Q: How does a binder grip a site where acidic side chains, which favor water, lie beside aromatic rings, which favor burial? The target is an Acinetobacter Knr4/Smi1-like domain-containing protein, and the design is a 92-residue minibinder.

Target: MTLLKTHIEFRSDNFPPTSEEKEEWDRQIWGHTLAKYLSEELPKYGLNVSDFINEDWGYLIPLADEKFKGIWVGCNHYQEYENGFWVFIDPCRPIIKKGFFKKIDISEQLTFVADILNEILTSNPEIYAQHWWDEKDMKLIGE

Starting binder: MDEAVRRRLERDFRKNRMFRESLAEVFAELGYGSVDEELLERAARAFVEFVDENPELHAEYRRKRRLLPSEANREFFPFFADFLAEHPEYLN

Structure prediction before any mutation:
Amino acid sequence: MTLLKTHIEFRSDNFPPTSEEKEEWDRQIWGHTLAKYLSEELPKYGLNVSDFINEDWGYLIPLADEKFKGIWVGCNHYQEYENGFWVFIDPCRPIIKKGFFKKIDISEQLTFVADILNEILTSNPEIYAQHWWDEKDMKLIGE
Amino acid sequence: MDEAVRRRLERDFRKNRMFRESLAEVFAELGYGSVDEELLERAARAFVEFVDENPELHAEYRRKRRLLPSEANREFFPFFADFLAEHPEYLN
């Protein structure tokens, strides 16, 4: 499933950095307000979350239900624009390992999460310029 | 080493969940069943040397993990594991 949607960029003025995020010397990436927003919206669409966790690349939102084990939603500031953001699903690969020598296809789970993220991000009038990255775009990240 | 780089490395060892999970896999591969504070401190010092010797590899890792954290960790940590295997004195 090389055509999976896993990364969406968009713009919004509603997710500014917090005071704490502005004070960190070497931190160029923020997303606390966006992570909080997503954590509140995802359960409304059937995706339970446990919390959201600050990483140096942004915010990690672990999915709580067993069938989404090992799948996370991530978000961060997209530095090309002051009000630009990324939301993504990690891992972006359809096959993962489960235990010794067993592989599991998670493409259905990834698609389900992507559809919900799309609904959340496109239904909010304060979010605009949404762009799901396709395979060509994704090669730019990996290179 | 630049002070900003040193602070980033400290944050990874103390707070970065995905980094710590990948590091735990390296320790397990090298035969360490449990990870105490002394082992973490030795690994942190080894990691500083590894980054000093491989700055472009580390920069690529940090760039990639912003949007592909699982893939970046999967690609990067085998190099650190090799470094530790070649320099066992850091952990002993």

A: In principle, by matching both charge and shape. All structures and binding outcomes here are computed, not measured. Each mutant is compared with the parent, the best design so far, and only improvements carry forward.

Q: Binder Leu9 in helix 1 and Phe19 in helix 2 make no steady target contact. Do Leu9 to Ile and Phe19 to Tyr enhance predicted affinity?

A: Yes, and both carry forward. Ile9 makes no steady contact and Tyr19 only grazes target Asp56, so the contacts leave the gain unexplained.

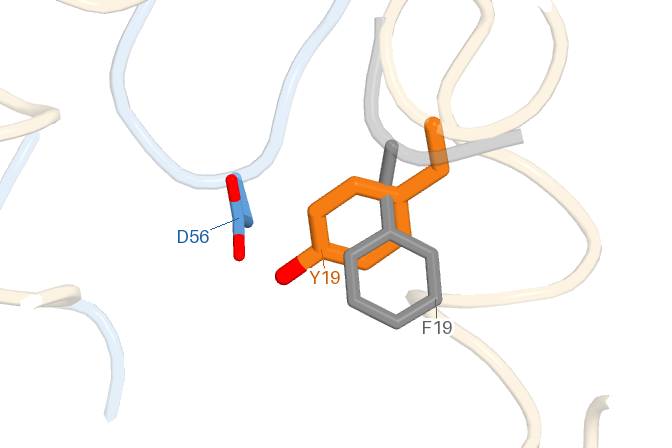
Phe19 to Tyr near target Asp56, with the old side chain gray, the new orange and target residues blue. These views use one predicted model apiece and draw its polar contacts as dashes; some don't hold up in repeat predictions, and the text doesn't count them.

Q: Leu67 in helix 4 rests against target Trp86, Phe88 and Ile141, with a backbone hydrogen bond to target His7. Is Leu67 to Ile predicted to bind more poorly?

A: Yes, more poorly. Ile67 trades target Phe88 for Trp133. Branching nearer the backbone may fit this aromatic patch less well.

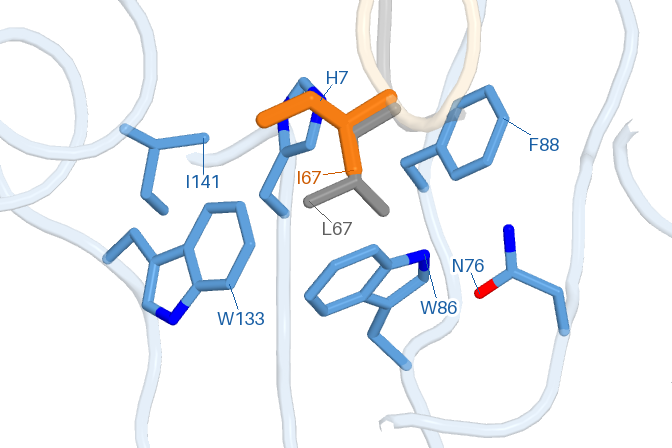
Leu67 to Ile among target Trp86, Phe88, Trp133 and Ile141.

Q: Arg63 in helix 4 brushes target Glu143. Is Arg63 to Phe a stronger predicted binder?

A: No, equivalent. The ring meets target Gly142 while binder Leu67 loses target Ile141, perhaps an even trade.

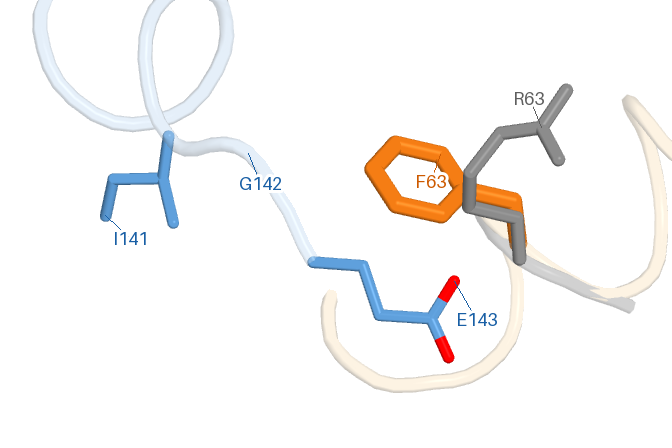
Arg63 to Phe beside target Ile141, Gly142 and Glu143.

Q: Loop residue Leu68, like its neighbor Leu67, touches target Ile141. Does Leu67 to Phe with Leu68 to Met enhance modelled affinity?

A: No, it is comparable. Phe67 keeps target Trp86 and Ile141 but loses Phe88, and Met68 shifts to target Cys92. Their separate effects are unclear.

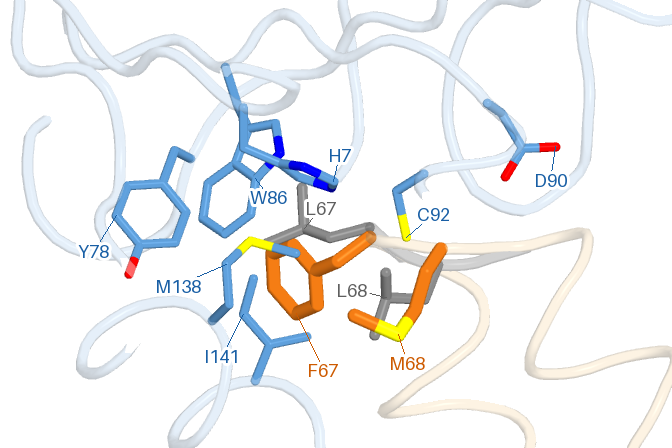
Leu67 to Phe and Leu68 to Met near target Trp86, Cys92 and Ile141.

Q: Phe27 in helix 2 and Glu53 in helix 3 lack steady target contacts. Is Phe27 to Leu with Glu53 to Arg a poorer predicted binder?

A: No, a better one, and it becomes the parent. Neither new residue engages the target, so contacts offer no explanation. An effect on the binder's own fold is possible.

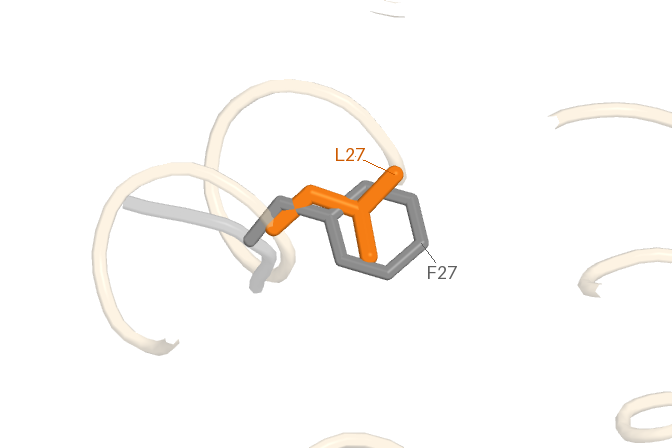
Phe27 to Leu, with no target residue near enough to draw.

Q: Arg8 in helix 1 forms a salt bridge with target Asp26. Arg65 in helix 4 pairs with target Glu55 and Asp56 and lies against Trp57. Do Arg8 to Ile and Arg65 to Gly strengthen predicted binding?

A: No, it is far weaker, and the binder cannot be placed reliably. Lost charge pairing and a helix loosened by glycine could both contribute.

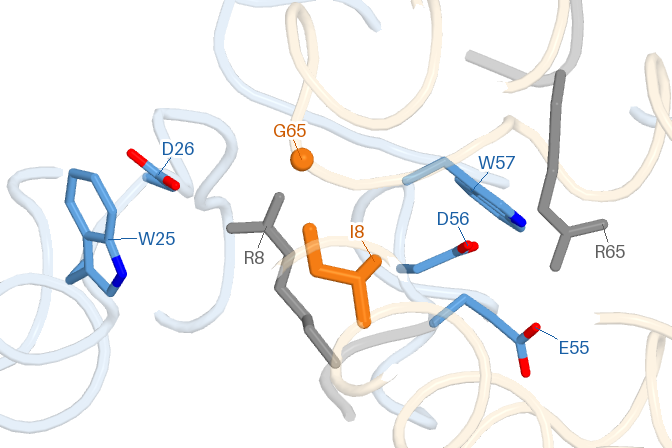
Arg8 to Ile and Arg65 to Gly, laid onto the parent's pose, near target Asp26, Glu55, Asp56 and Trp57.

Q: Arg66 in helix 4 touches target Ile29 and makes a backbone hydrogen bond to target Asn76. Does Arg66 to Ala, with the salt-bridging Arg8 changed to Tyr, enhance computed affinity?

A: No, it is diminished. Ala66 keeps the backbone bond and meets target Tyr78, but Tyr8 finds no steady partner and binder Arg62 loses its bridge to target Asp56. The missing charge pairs may be responsible.

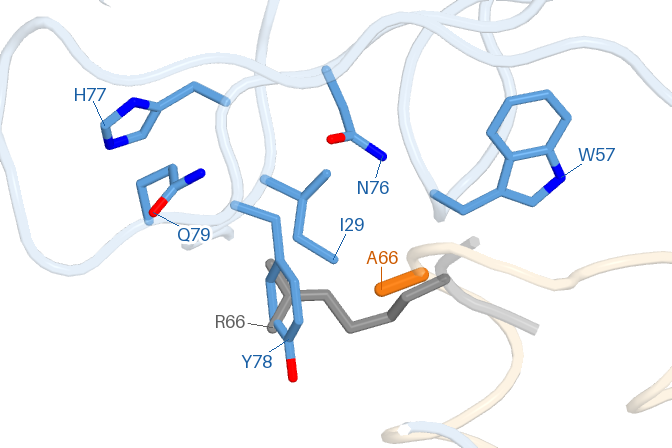
Arg66 to Ala near target Ile29, Asn76 and Tyr78.

Q: In this parent, Leu67 contacts target Trp86 and Phe88, while Leu68 skims target His7, Asp90, Cys92 and Met138. Is Leu67 to Glu with Leu68 to Glu a poorer predicted binder?

A: Yes, far poorer. Glu68 gains a salt bridge to target Arg93, but Glu67 loses target Phe88 and binder Arg66 loses its backbone bond. Burying a carboxylate among hydrophobic groups is probably costly.

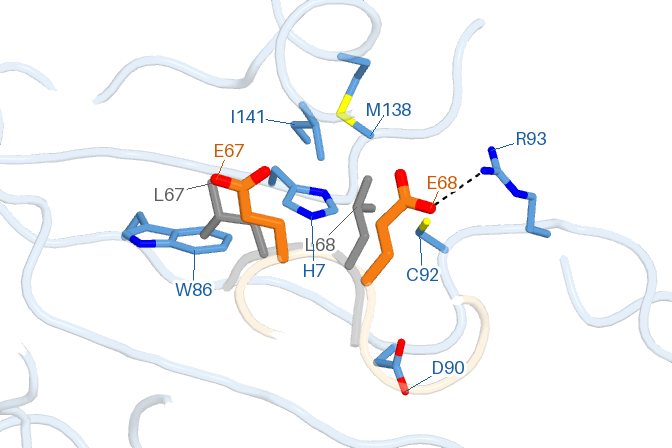
Leu67 to Glu and Leu68 to Glu near target Trp86, Cys92 and Arg93.

Q: Arg62 in helix 4 pairs with target Asp56. Is Arg62 to Met expected to bind more strongly?

A: No, more weakly. Met62 hardly reaches that aspartate, and binder Tyr19 loses its hydrogen bond to it. The positive charge likely helps organize this polar cluster.

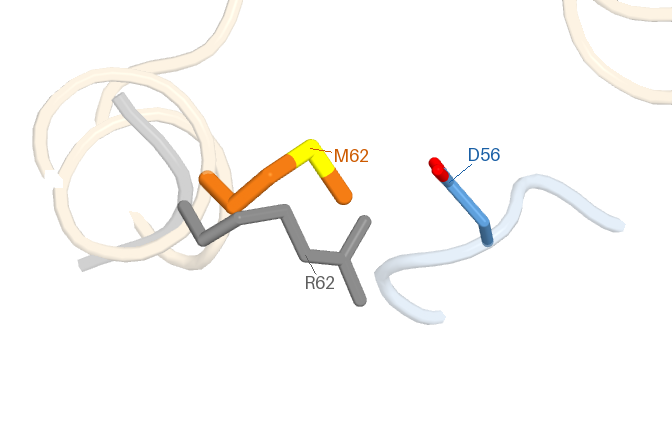
Arg62 to Met beside target Asp56.

Q: In helix 1, Arg8 pairs with target Asp26, and Arg11 with target Glu24, close to the target's like-charged Arg27. Do Arg8 to Asn and Arg11 to Tyr enhance predicted affinity?

A: No, it is greatly diminished. Tyr11 meets target Trp25 and Asp56, but both salt bridges disappear, as does binder Arg65's bridge to target Glu55. The new packing apparently cannot compensate.

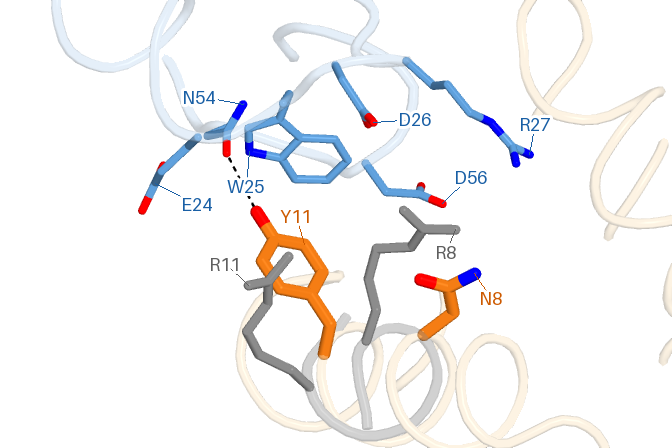
Arg8 to Asn and Arg11 to Tyr near target Glu24, Trp25, Asp26 and Asp56.

Q: Arg17 in helix 2 lies against target Ile53, with a backbone hydrogen bond to target Glu55. Is Arg17 to Glu a poorer modelled binder?

A: Yes, far poorer. Glu17 loses both contacts and just brushes target Trp72. This acidic surface probably repels the added negative charge.

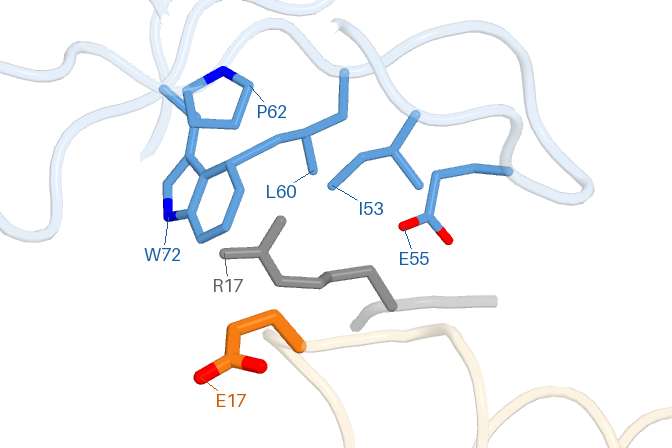
Arg17 to Glu near target Ile53, Glu55 and Trp72.

Q: Arg65 bridges target Glu55 and Asp56, and Glu71 in helix 5 pairs with target Arg93. Do Arg65 to Tyr and Glu71 to Leu strengthen predicted binding?

A: No, it is far weaker. Tyr65 hydrogen-bonds to target Asp56 and touches Trp57, while Leu71 makes only glancing contacts. Salt bridges vanish at both positions, and either loss could matter.

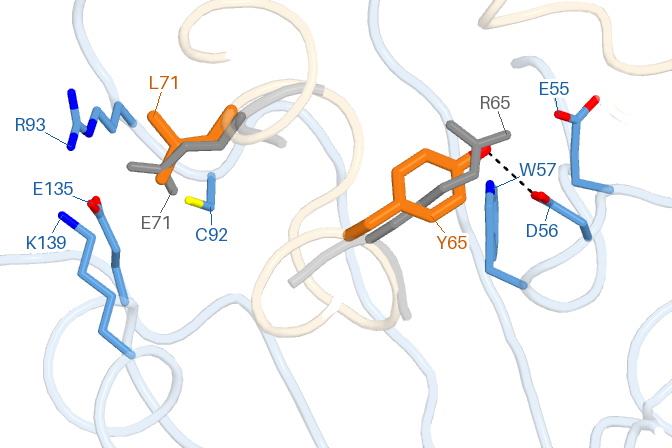
Arg65 to Tyr and Glu71 to Leu near target Glu55, Asp56, Trp57 and Arg93.

Q: Leu67 still sits against target Trp86 and Phe88. Does Leu67 to Phe alone enhance computed affinity?

A: No, it is greatly diminished. Phe67 reaches target Ile141 but loses Phe88, suggesting an awkward fit. The earlier mutant with Phe67 holds level, so its Met68 or its different parent may accommodate the ring.

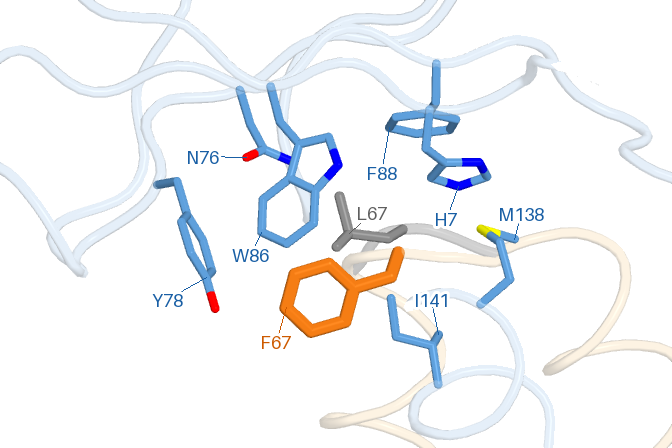
Leu67 to Phe among target Trp86, Phe88 and Ile141.

Q: Back at Arg17, which touches target Ile53 and Glu55, is Arg17 to Tyr a poorer predicted binder?

A: Yes, poorer. Tyr17 keeps the backbone bond but moves from target Ile53 to Leu60, and binder Met18 loses target Trp57. Arginine's reach and charge seem to suit this spot better.

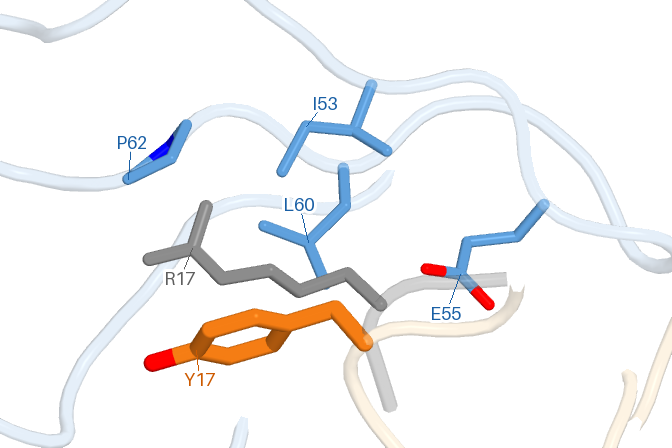
Arg17 to Tyr near target Ile53, Glu55 and Leu60.

Q: Leu68 only skims the surface around target Cys92. Is Leu68 to Ile a stronger modelled binder?

A: No, weaker. Ile68 gains target Ile141, but binder Leu67 loses target Phe88. The altered branching may nudge that neighbor out of place.

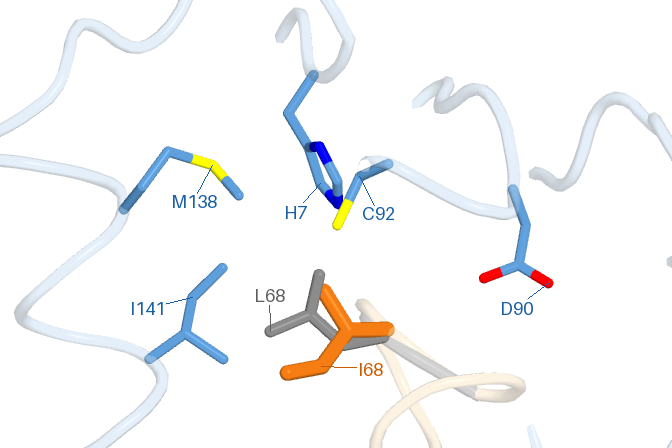
Leu68 to Ile near target Cys92, Met138 and Ile141.

Q: Loop residue Asn16 touches target Glu55 and hydrogen-bonds to target Asp56. Does Asn16 to Phe enhance predicted affinity?

A: Yes, and the edit carries forward. The ring lies across target Asn54, Glu55 and Asp56, and binder Tyr19 settles against that aspartate. Broader packing seems to outweigh the lost hydrogen bond.

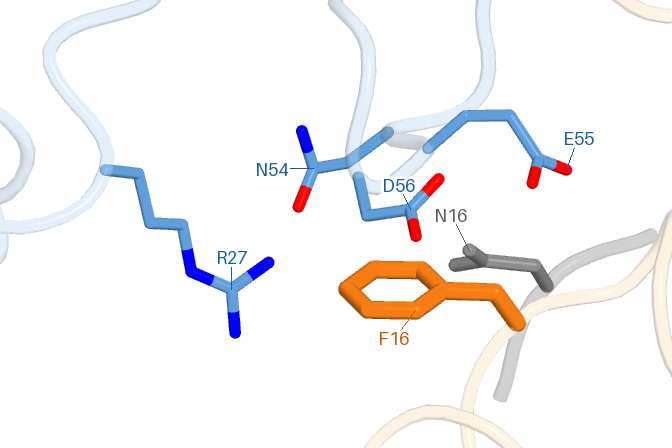
Asn16 to Phe beside target Asn54, Glu55 and Asp56.

Q: Arg8 now contacts target Asp26 and Arg27, and Pro69 in helix 5 nestles among target Trp57, Trp72 and Phe88. Is Arg8 to Trp with Pro69 to Phe a poorer predicted binder?

A: Yes, far poorer. Trp8 gives up the salt bridge and moves to target Asp56, while Phe69 retains only target Trp72. Lost charge, excess bulk or both may be responsible.

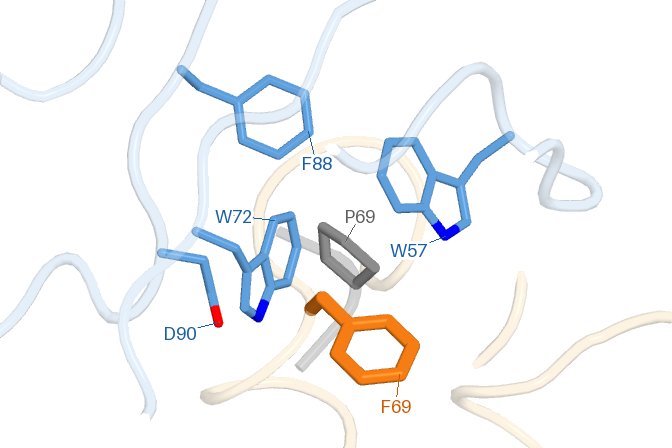
Pro69 to Phe among target Trp57, Trp72 and Phe88.

Q: Arg65 still engages target Glu55, Asp56 and Trp57. Is Arg65 to Trp a stronger predicted binder?

A: No, equivalent. Trp65 lies against target Ile29, Asp56 and Trp57 and hydrogen-bonds to the aspartate. This plausibly offsets the salt bridges lost here and at binder Arg62.

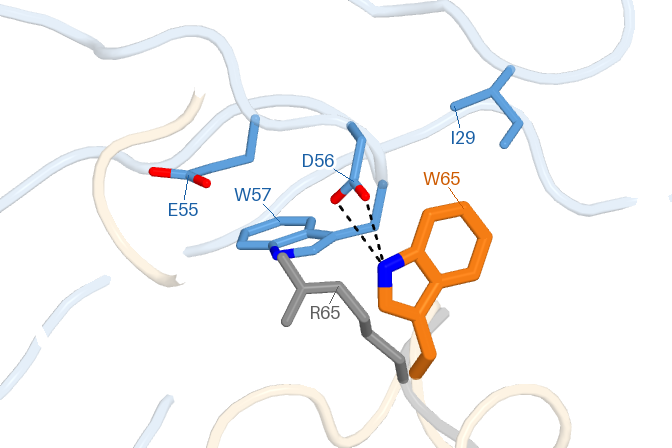
Arg65 to Trp near target Ile29, Glu55, Asp56 and Trp57.

Q: Which design is best overall?

A: The one carrying Leu9 to Ile, Asn16 to Phe, Phe19 to Tyr, Phe27 to Leu and Glu53 to Arg. It is predicted to bind far better than the start, with a confidently modelled interface.

Final binder: MDEAVRRRIERDFRKFRMYRESLAEVLAELGYGSVDEELLERAARAFVEFVDRNPELHAEYRRKRRLLPSEANREFFPFFADFLAEHPEYLN

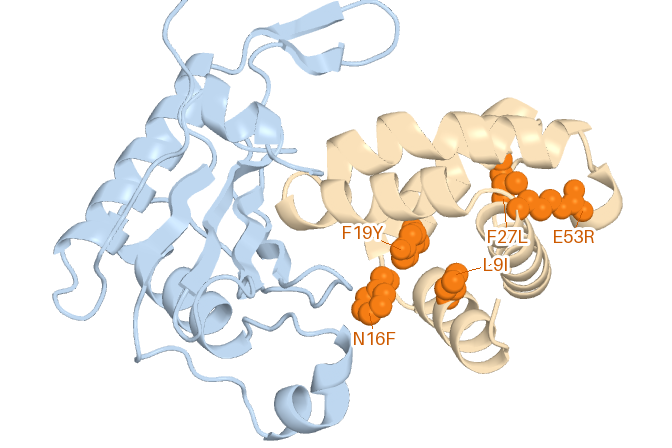
The final complex, with the target pale blue, the binder pale orange and changed side chains as orange spheres.

Q: What does this target want from a binder?

A: Along the target's acidic loop around Glu55 and Asp56, the predictions favor an aromatic ring at binder position 16 and arginines at 17 and 62, with Tyr19 adding a hydrogen bond. Position 65 accepts arginine or tryptophan. Binder Arg8 and Glu71, paired with target Asp26 and Arg93, look worth keeping, though neither is edited alone.

Against the target's aromatic patch, they favor the binder's Leu67, supported by Leu68, with Met18 and Pro69 supplying further nonpolar contact. They disfavor isoleucine at 67 or 68, phenylalanine alone at 67, glutamate or tyrosine at 17, glutamates at 67 and 68 together, and paired edits that strip away salt bridges.